The target is a thioesterase domain-containing protein from Rhodobacterales.

Target sequence: MIAIETAQDFLKDNFAQWILDMGIEVTDMSDDGATLEIPITPHIERVGGIVCGQALSSLADTAMVFACFSAMDGFKPVATTNLETRFLSGAKGERITCAARVIKQGRSLIFCEATLTAMPSARAVASASATFFVPN

Starting nanobody, numbered sequentially along the chain: QVQLQESGGGLVQAGGSLRLSCAASGSDLDDDSMGWYRQAPGKEREFVAAISELGEPFYADSVKGRFTISRDNAKNTVYLQMNSLKPEDTAVYYCAVDGSDYDDKEYWGQGTQVTVSS

The two are predicted to dock like this:
Amino acid sequence: MIAIETAQDFLKDNFAQWILDMGIEVTDMSDDGATLEIPITPHIERVGGIVCGQALSSLADTAMVFACFSAMDGFKPVATTNLETRFLSGAKGERITCAARVIKQGRSLIFCEATLTAMPSARAVASASATFFVPN
Amino acid sequence: QVQLQESGGGLVQAGGSLRLSCAASGSDLDDDSMGWYRQAPGKEREFVAAISELGEPFYADSVKGRFTISRDNAKNTVYLQMNSLKPEDTAVYYCAVDGSDYDDKEYWGQGTQVTVSS
Repeated sequence: MIAIETAQDFLKDNFAQWILDMGIEVTDMSDDGATLEIPITPHIERVGGIVCGQALSSLADTAMVFACFSAMDGFKPVATTNLETRFLSGAKGERITCAARVIKQGRSLIFCEATLTAMPSARAVASASATFFVPN
Repeated sequence: QVQLQESGGGLVQAGGSLRLSCAASGSDLDDDSMGWYRQAPGKEREFVAAISELGEPFYADSVKGRFTISRDNAKNTVYLQMNSLKPEDTAVYYCAVDGSDYDDKEYWGQGTQVTVSS
């Protein structure tokens, strides 16, 4: 099982700066999942004072990649082949937590889902799914 | 207009258990997230636990493994099962509901006292 500190170091060293600028932290790593979190700050809010969909989709994609790392027990690169995000409620509060898990791990494809929740209210703000290709 | 009534507080020895209930009236809360906060004397109100409208629970680190939140939508009620209570859990516990996107109001109960003696 990948340690949270190791996952956080990998995130810092290997992801694009604009992703890191959202303030992403890894808060949990499990056997087939990962939980990542961002603070809600003005630079990811849109008109109306809610978190923009681009930030939510980017958080979900990143969290599901880390769920893939957990399931593979390693930082083997994966490529997102599709990403679907359904926006359920306006996202406001102090932080967004994204819990991602692997639905199915095949030889070349890993299928994931994620839920995004605004805290501390615990309002479900988005759900996401994605498929990842595992190169040889 | 939503009204929230907490119950189940009281005095308990350290290591004991209590179950808090929060009954809502005035509206059906199936589509709302519901939660518990607490405030000890001289401290800021702090998050304890919440449960989303989809039934997913969330906990403050200080209560994980000891407290369990649940909801019964048929009874319009949220519960907080508090096990392995510690003196630092002593506080007034408040139930809260965060309304839908179209009703951007927060609703709070009057609070119920939980006192944990050593």

All structures and binding outcomes described here are computed predictions, and none comes from an assay.

## D98L

In the binder's CDR3, D98 rests against target S121 and forms a salt bridge with target R123. With D98L, the binder is predicted to bind about as strongly as before. Leucine keeps the S121 contact without the salt bridge, and binder Y37 gains a hydrogen bond to the target's P120 backbone. The charge pair thus seems dispensable, and the starting design is retained.

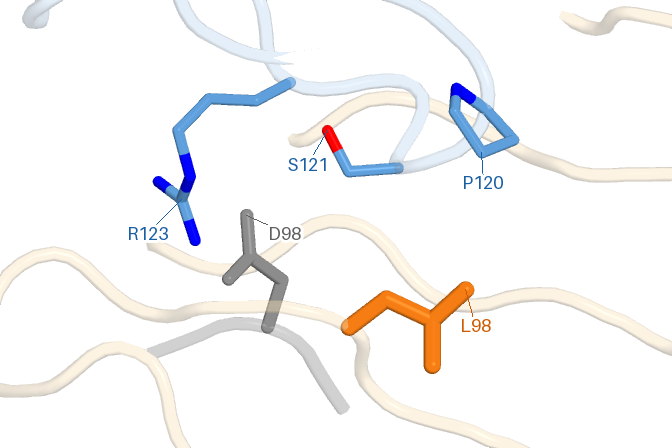
D98L near target P120, S121 and R123, with the old side chain gray, the new one orange and target residues blue. Only one of the repeated predictions is pictured each time, with dashes for its possible hydrogen bonds; the description keeps to bonds found in a majority of the models.

## S33Y

Binder S33, in CDR1, hydrogen-bonds to the backbone of target S121 and lies against A122. The predicted verdict on S33Y is an impaired binder. The variant cannot be placed reliably, perhaps because a ring is too large for a site so near the target's backbone. Serine stays.

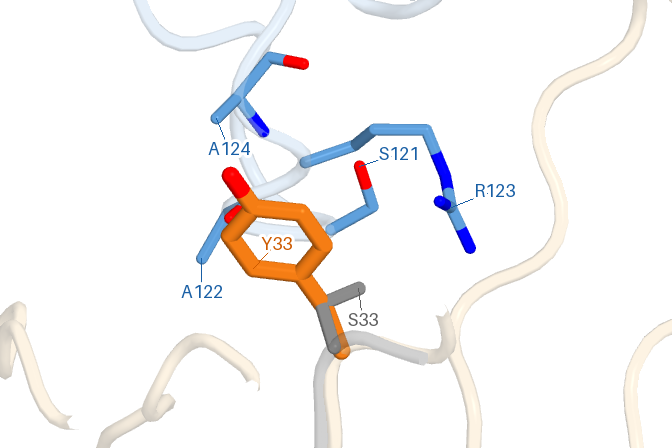
S33Y laid onto the earlier design's pose, with target S121, A122, R123 and A124.

## D98N, G99E and D104L

Three CDR3 residues change together: D98 and D104, which form salt bridges with target R123 and K92 respectively, and G99, whose backbone hydrogen-bonds to R123. This variant is predicted to bind more strongly, and it becomes the best design so far.

N98 lies against target S121 and R123, and E99 preserves the backbone bond. L104 leans on K92 and R123 and adds its own backbone bond to R123. Lysine and arginine have long aliphatic stems that can suit a nonpolar neighbor, although no single substitution can be credited.

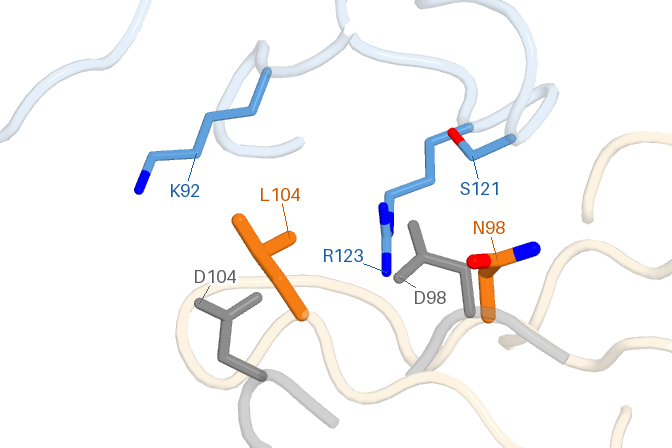
D104L and D98N with target K92, S121 and R123.

## F58T

In CDR2, binder F58 covers target T97, T117, M119 and A122. F58T is predicted to weaken affinity greatly, and no dependable binding mode emerges. Threonine is probably too small to replace the ring across this patch, so phenylalanine stays.

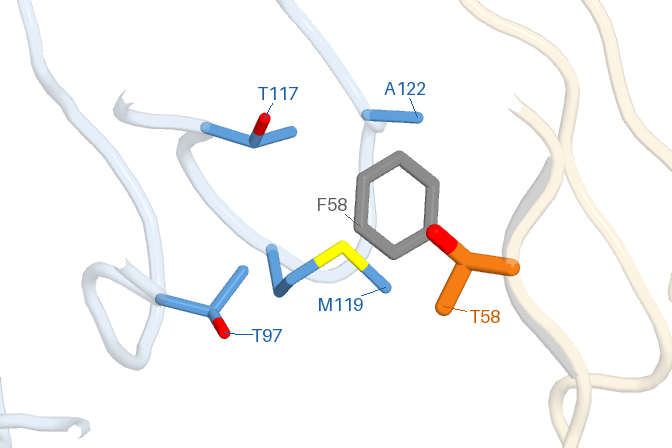
F58T laid onto the earlier design's pose, with target T97, T117, M119 and A122.

## Y102W

Binder Y102, in CDR3, makes no lasting contact with the target. The modelled interface with Y102W is likely better than that of the best design so far. Tryptophan reaches target I50, F87, L88, S89 and G90, while binder F58 loses touch with target T97. The larger ring plausibly buries a partly hydrophobic surface that tyrosine left unused, and it is carried forward.

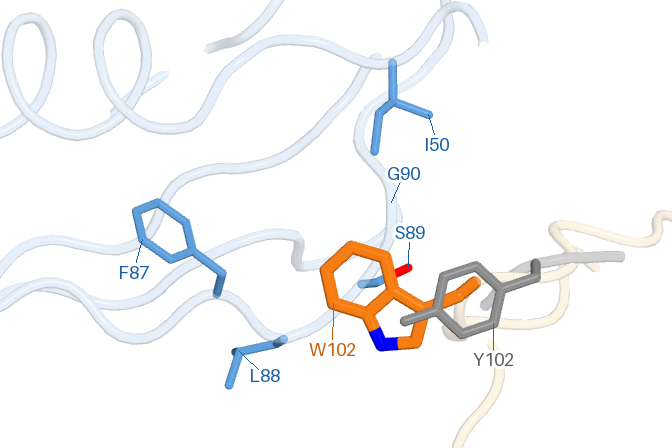
Y102W with target I50, F87, L88, S89 and G90.

## L104N

Binder L104 now lies against target G90, K92 and R123, with its backbone bonded to R123. Given L104N, the binder is expected to bind far less strongly. Asparagine touches K92 and hydrogen-bonds to R123, but binder D101 loses its backbone bonds to target S89 and G90, and binder K105 loses one to R123. New contacts from binder S33 and D101 to R123 apparently cannot make up for leucine's fit, so L104 remains.

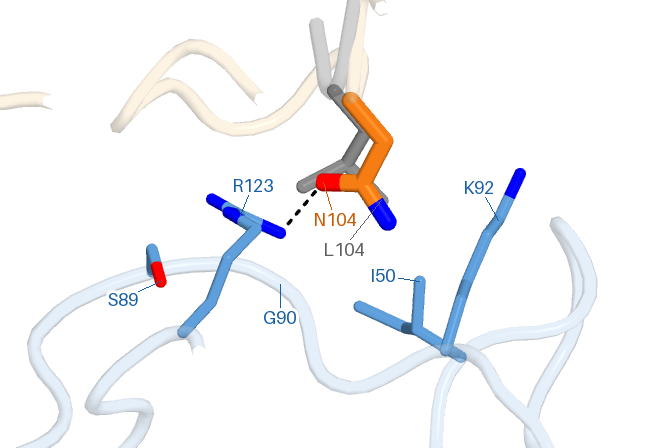
L104N with target I50, S89, G90, K92 and R123.

## W102Q

Glutamine replaces binder W102, which spans target I50 and F87 through G90. The prediction for W102Q is a roughly equivalent binder. Q102 makes no persistent contact and the D101 bonds disappear, while binder S100 bonds to target S89, E53 meets target R123 and F58 regains target T97. These gains may compensate, but the contacts do not clearly explain why glutamine matches tryptophan when tyrosine did not. W102 is kept.

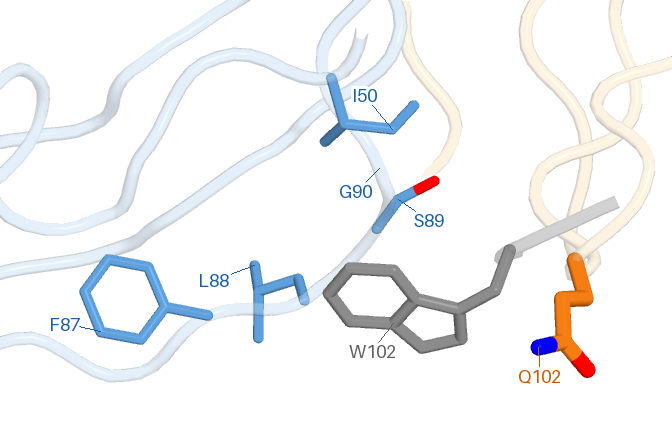
W102Q with target I50, F87, L88, S89 and G90.

## S33K

Lysine replaces binder S33, which sits against target S121 and A122. The S33K variant is expected to bind far less strongly, and its position on the target is uncertain. As with tyrosine, crowding is a plausible cause, perhaps compounded by positive charge near target R123. The substitution is dropped.

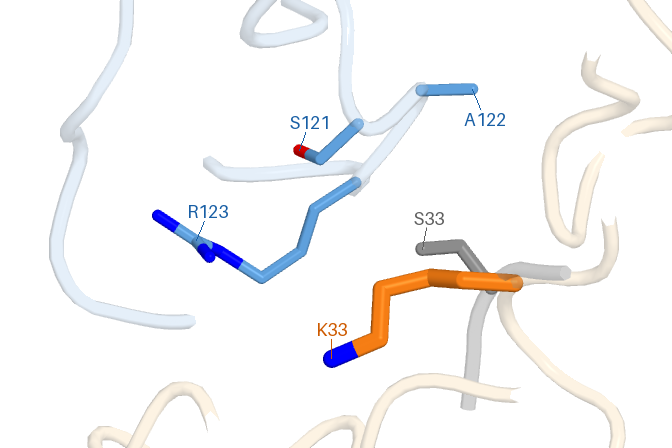
S33K with target S121, A122 and R123.

## S33R

Arginine is next to replace binder S33 and its hydrogen bond to the target's S121 backbone. S33R is predicted to reduce affinity sharply, with no well-defined complex. Arginine offers several hydrogen-bond donors, but probably at the end of too long a side chain. Serine is again retained.

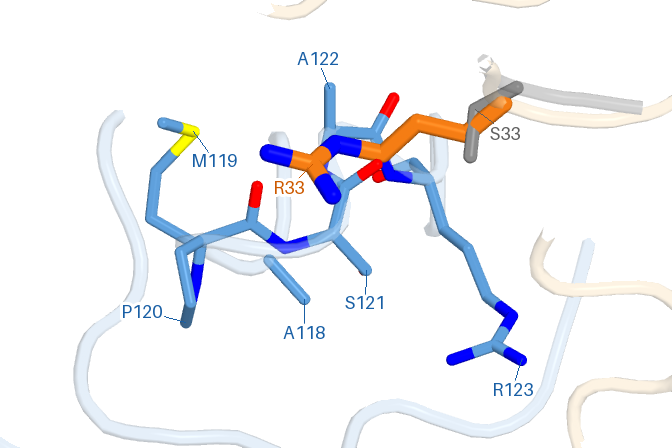
S33R laid onto the earlier design's pose, with target residues A118 through R123.

## S52R

Binder S52, in CDR2, only grazes target A122. The computed interface with S52R is likely on a par with that of the best design so far. Arginine hydrogen-bonds to target T117 and lies along T117, A122 and A124. However, binder E53 loses its hold on A124, and the bond from binder S33 shifts from the backbone of S121 to that of A122. Gains and losses appear to cancel, and S52 stays.

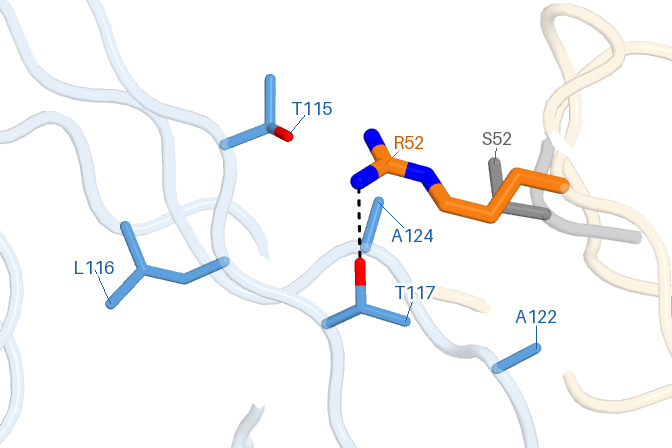
S52R with target T115, L116, T117, A122 and A124.

## N98H

Binder N98 rests on target S121 and R123. With N98H, the binder is expected to bind about as strongly. Histidine touches the same two residues, which together with D98L suggests a fairly tolerant position. Asparagine is kept.

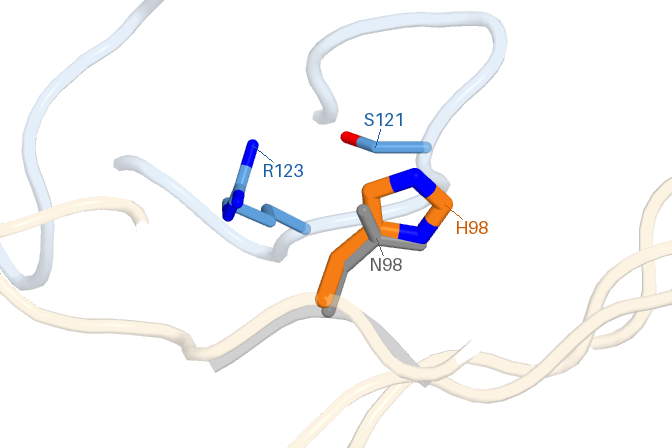
N98H with target S121 and R123.

## S52D, S100R and D101G

Binder S52 brushes target A122, binder S100 brushes target S89, R123 and A124, and binder D101 makes backbone bonds to S89 and G90. Replacing all three is predicted to give a severely impaired binder, which cannot be positioned with confidence. Arginine might repel target R123, glycine might loosen CDR3, or aspartate might be poorly accommodated beside A122. These effects cannot be separated, and none of the substitutions is kept.

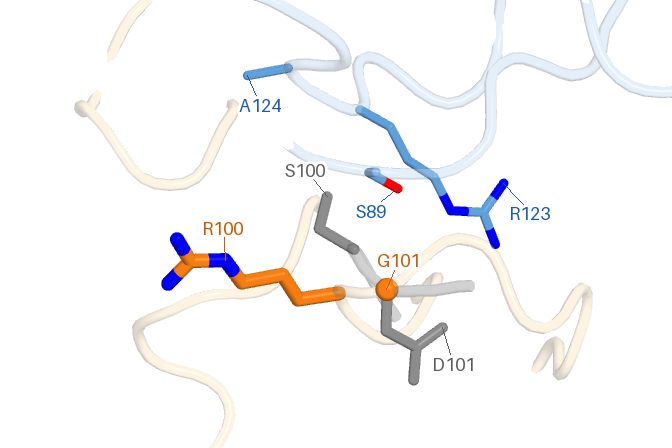
D101G and S100R laid onto the earlier design's pose, with target S89, R123 and A124.

## L104R

Arginine replaces binder L104 beside target G90, K92 and R123. The L104R variant is predicted to bind much less strongly. R104 still touches R123 but brings its positive charge close to both basic residues, so repulsion likely adds to the loss of leucine's fit. Binder D101 also loses its backbone bonds, and binder W102 leaves target I50. Leucine stays.

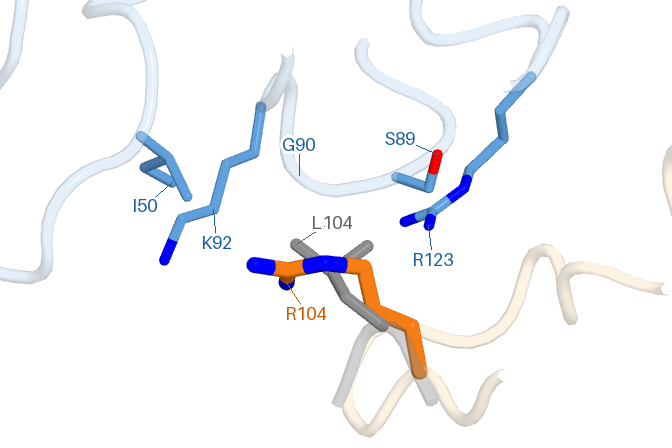
L104R with target I50, S89, G90, K92 and R123.

## S33G

This substitution removes the side chain of binder S33, which touches target A122 and bonds to the S121 backbone. S33G is predicted to weaken affinity markedly, leaving the binding mode unresolved. Bulk therefore cannot explain every result here, and the site seems to need both serine's small size and its hydroxyl. S33 is retained.

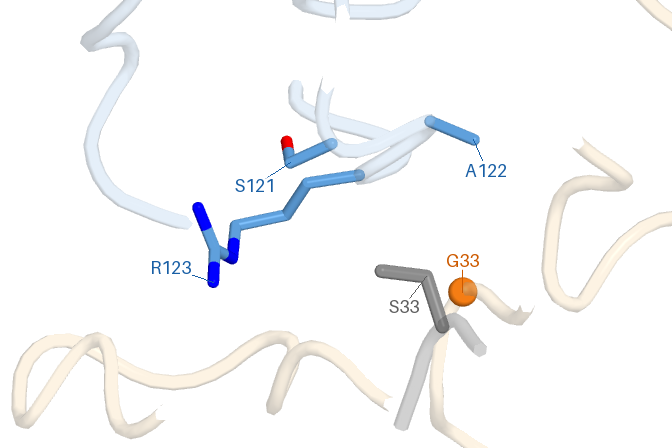
S33G with target S121, A122 and R123.

## I51L, N98T and L104H

Binder I51 lightly contacts target A122, N98 lies on target S121 and R123, and L104 meets target G90, K92 and R123. With all three replaced, the modelled interface is likely far worse than that of the best design so far.

L51 changes little, and T98 adds a backbone bond to R123. H104 hydrogen-bonds to target S89 and G90 but leaves K92, while binder D101 and K105 lose their backbone bonds. Earlier variants make position 104 the main suspect, though this one does not isolate it. All three substitutions are discarded.

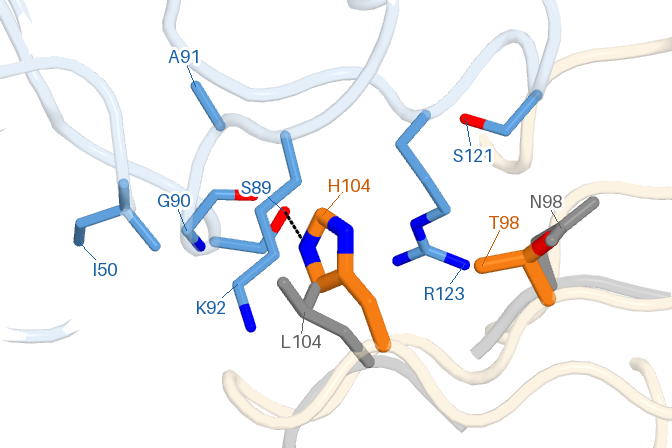
L104H and N98T with target I50, S89, G90, A91, K92, S121 and R123.

## E53S

In CDR2, binder E53 lies against target A124 and hydrogen-bonds to its backbone. With E53S, the binder is predicted to bind more strongly. Serine only skims A124 and binder F58 loses target A122, but binder E56 gains a hydrogen bond to target T115. The contacts alone hardly explain the improvement; a smaller, neutral residue may avoid the cost of partly burying a carboxylate. This variant becomes the best design so far.

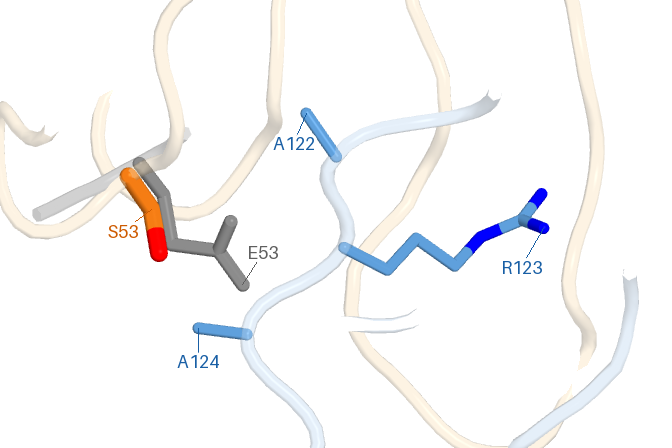
E53S with target A122, R123 and A124.

## L104I

Binder L104, against target G90, K92 and R123, is exchanged for its isomer. The predicted verdict on L104I is a greatly impaired binder. Isoleucine touches the same three residues but lacks the backbone bond to R123. Binder N98 also loses a hydrogen bond to R123, and binder D101 its bonds to S89 and G90. Hydrophobicity alone seems insufficient, perhaps because branching nearer the backbone distorts the loop. Leucine is retained.

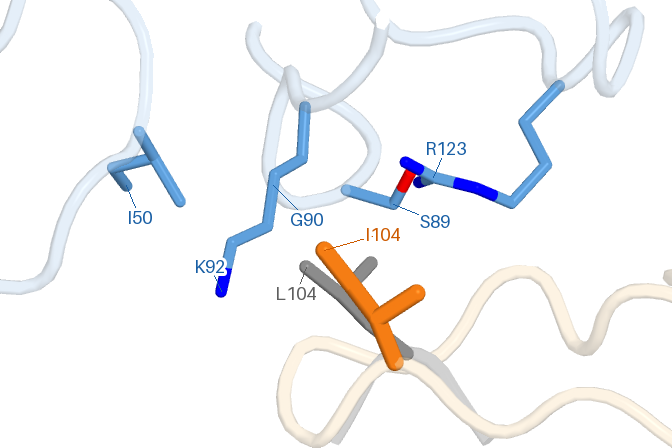
L104I with target I50, S89, G90, K92 and R123.

## What the predictions favor

The best design overall carries E53S, D98N, G99E, Y102W and D104L. It has a confidently modelled interface and is predicted to bind far better than the starting nanobody.

Final sequence: QVQLQESGGGLVQAGGSLRLSCAASGSDLDDDSMGWYRQAPGKEREFVAAISSLGEPFYADSVKGRFTISRDNAKNTVYLQMNSLKPEDTAVYYCAVNESDWDLKEYWGQGTQVTVSS

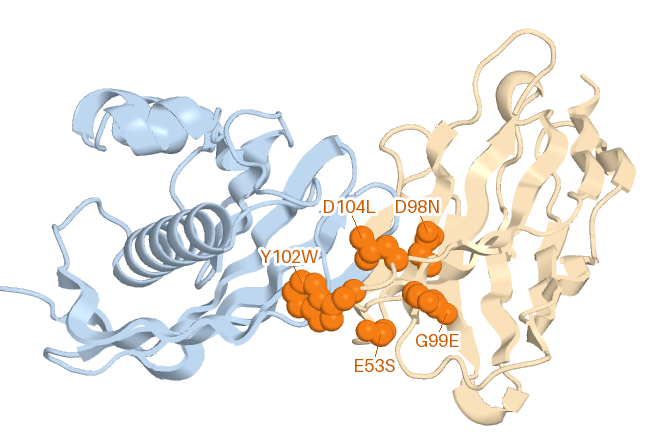
The final complex, with the target pale blue, the binder pale orange and side chains that differ from the start as orange spheres.

The predictions favor three binder residues most clearly: a small hydroxyl-bearing serine at 33 against the target's S121 backbone, an aromatic phenylalanine at 58 over target T97, T117 and M119, and leucine at 104 against target G90, K92 and R123. Around them, binder Y37 and F47 meet target P120, and CDR3 makes backbone hydrogen bonds to target S89, G90 and R123.

Serine is preferred to glutamate at binder position 53, and tryptophan to tyrosine at 102, although glutamine does about as well there. Position 98 tolerates several side chains, and 52 accepts arginine. The predictions argue against enlarging or removing the side chain at 33, shrinking the one at 58, or placing a polar, basic or β-branched residue at 104. Although the target presents K92 and R123, the favored design meets them through close fit and hydrogen bonds, without salt bridges.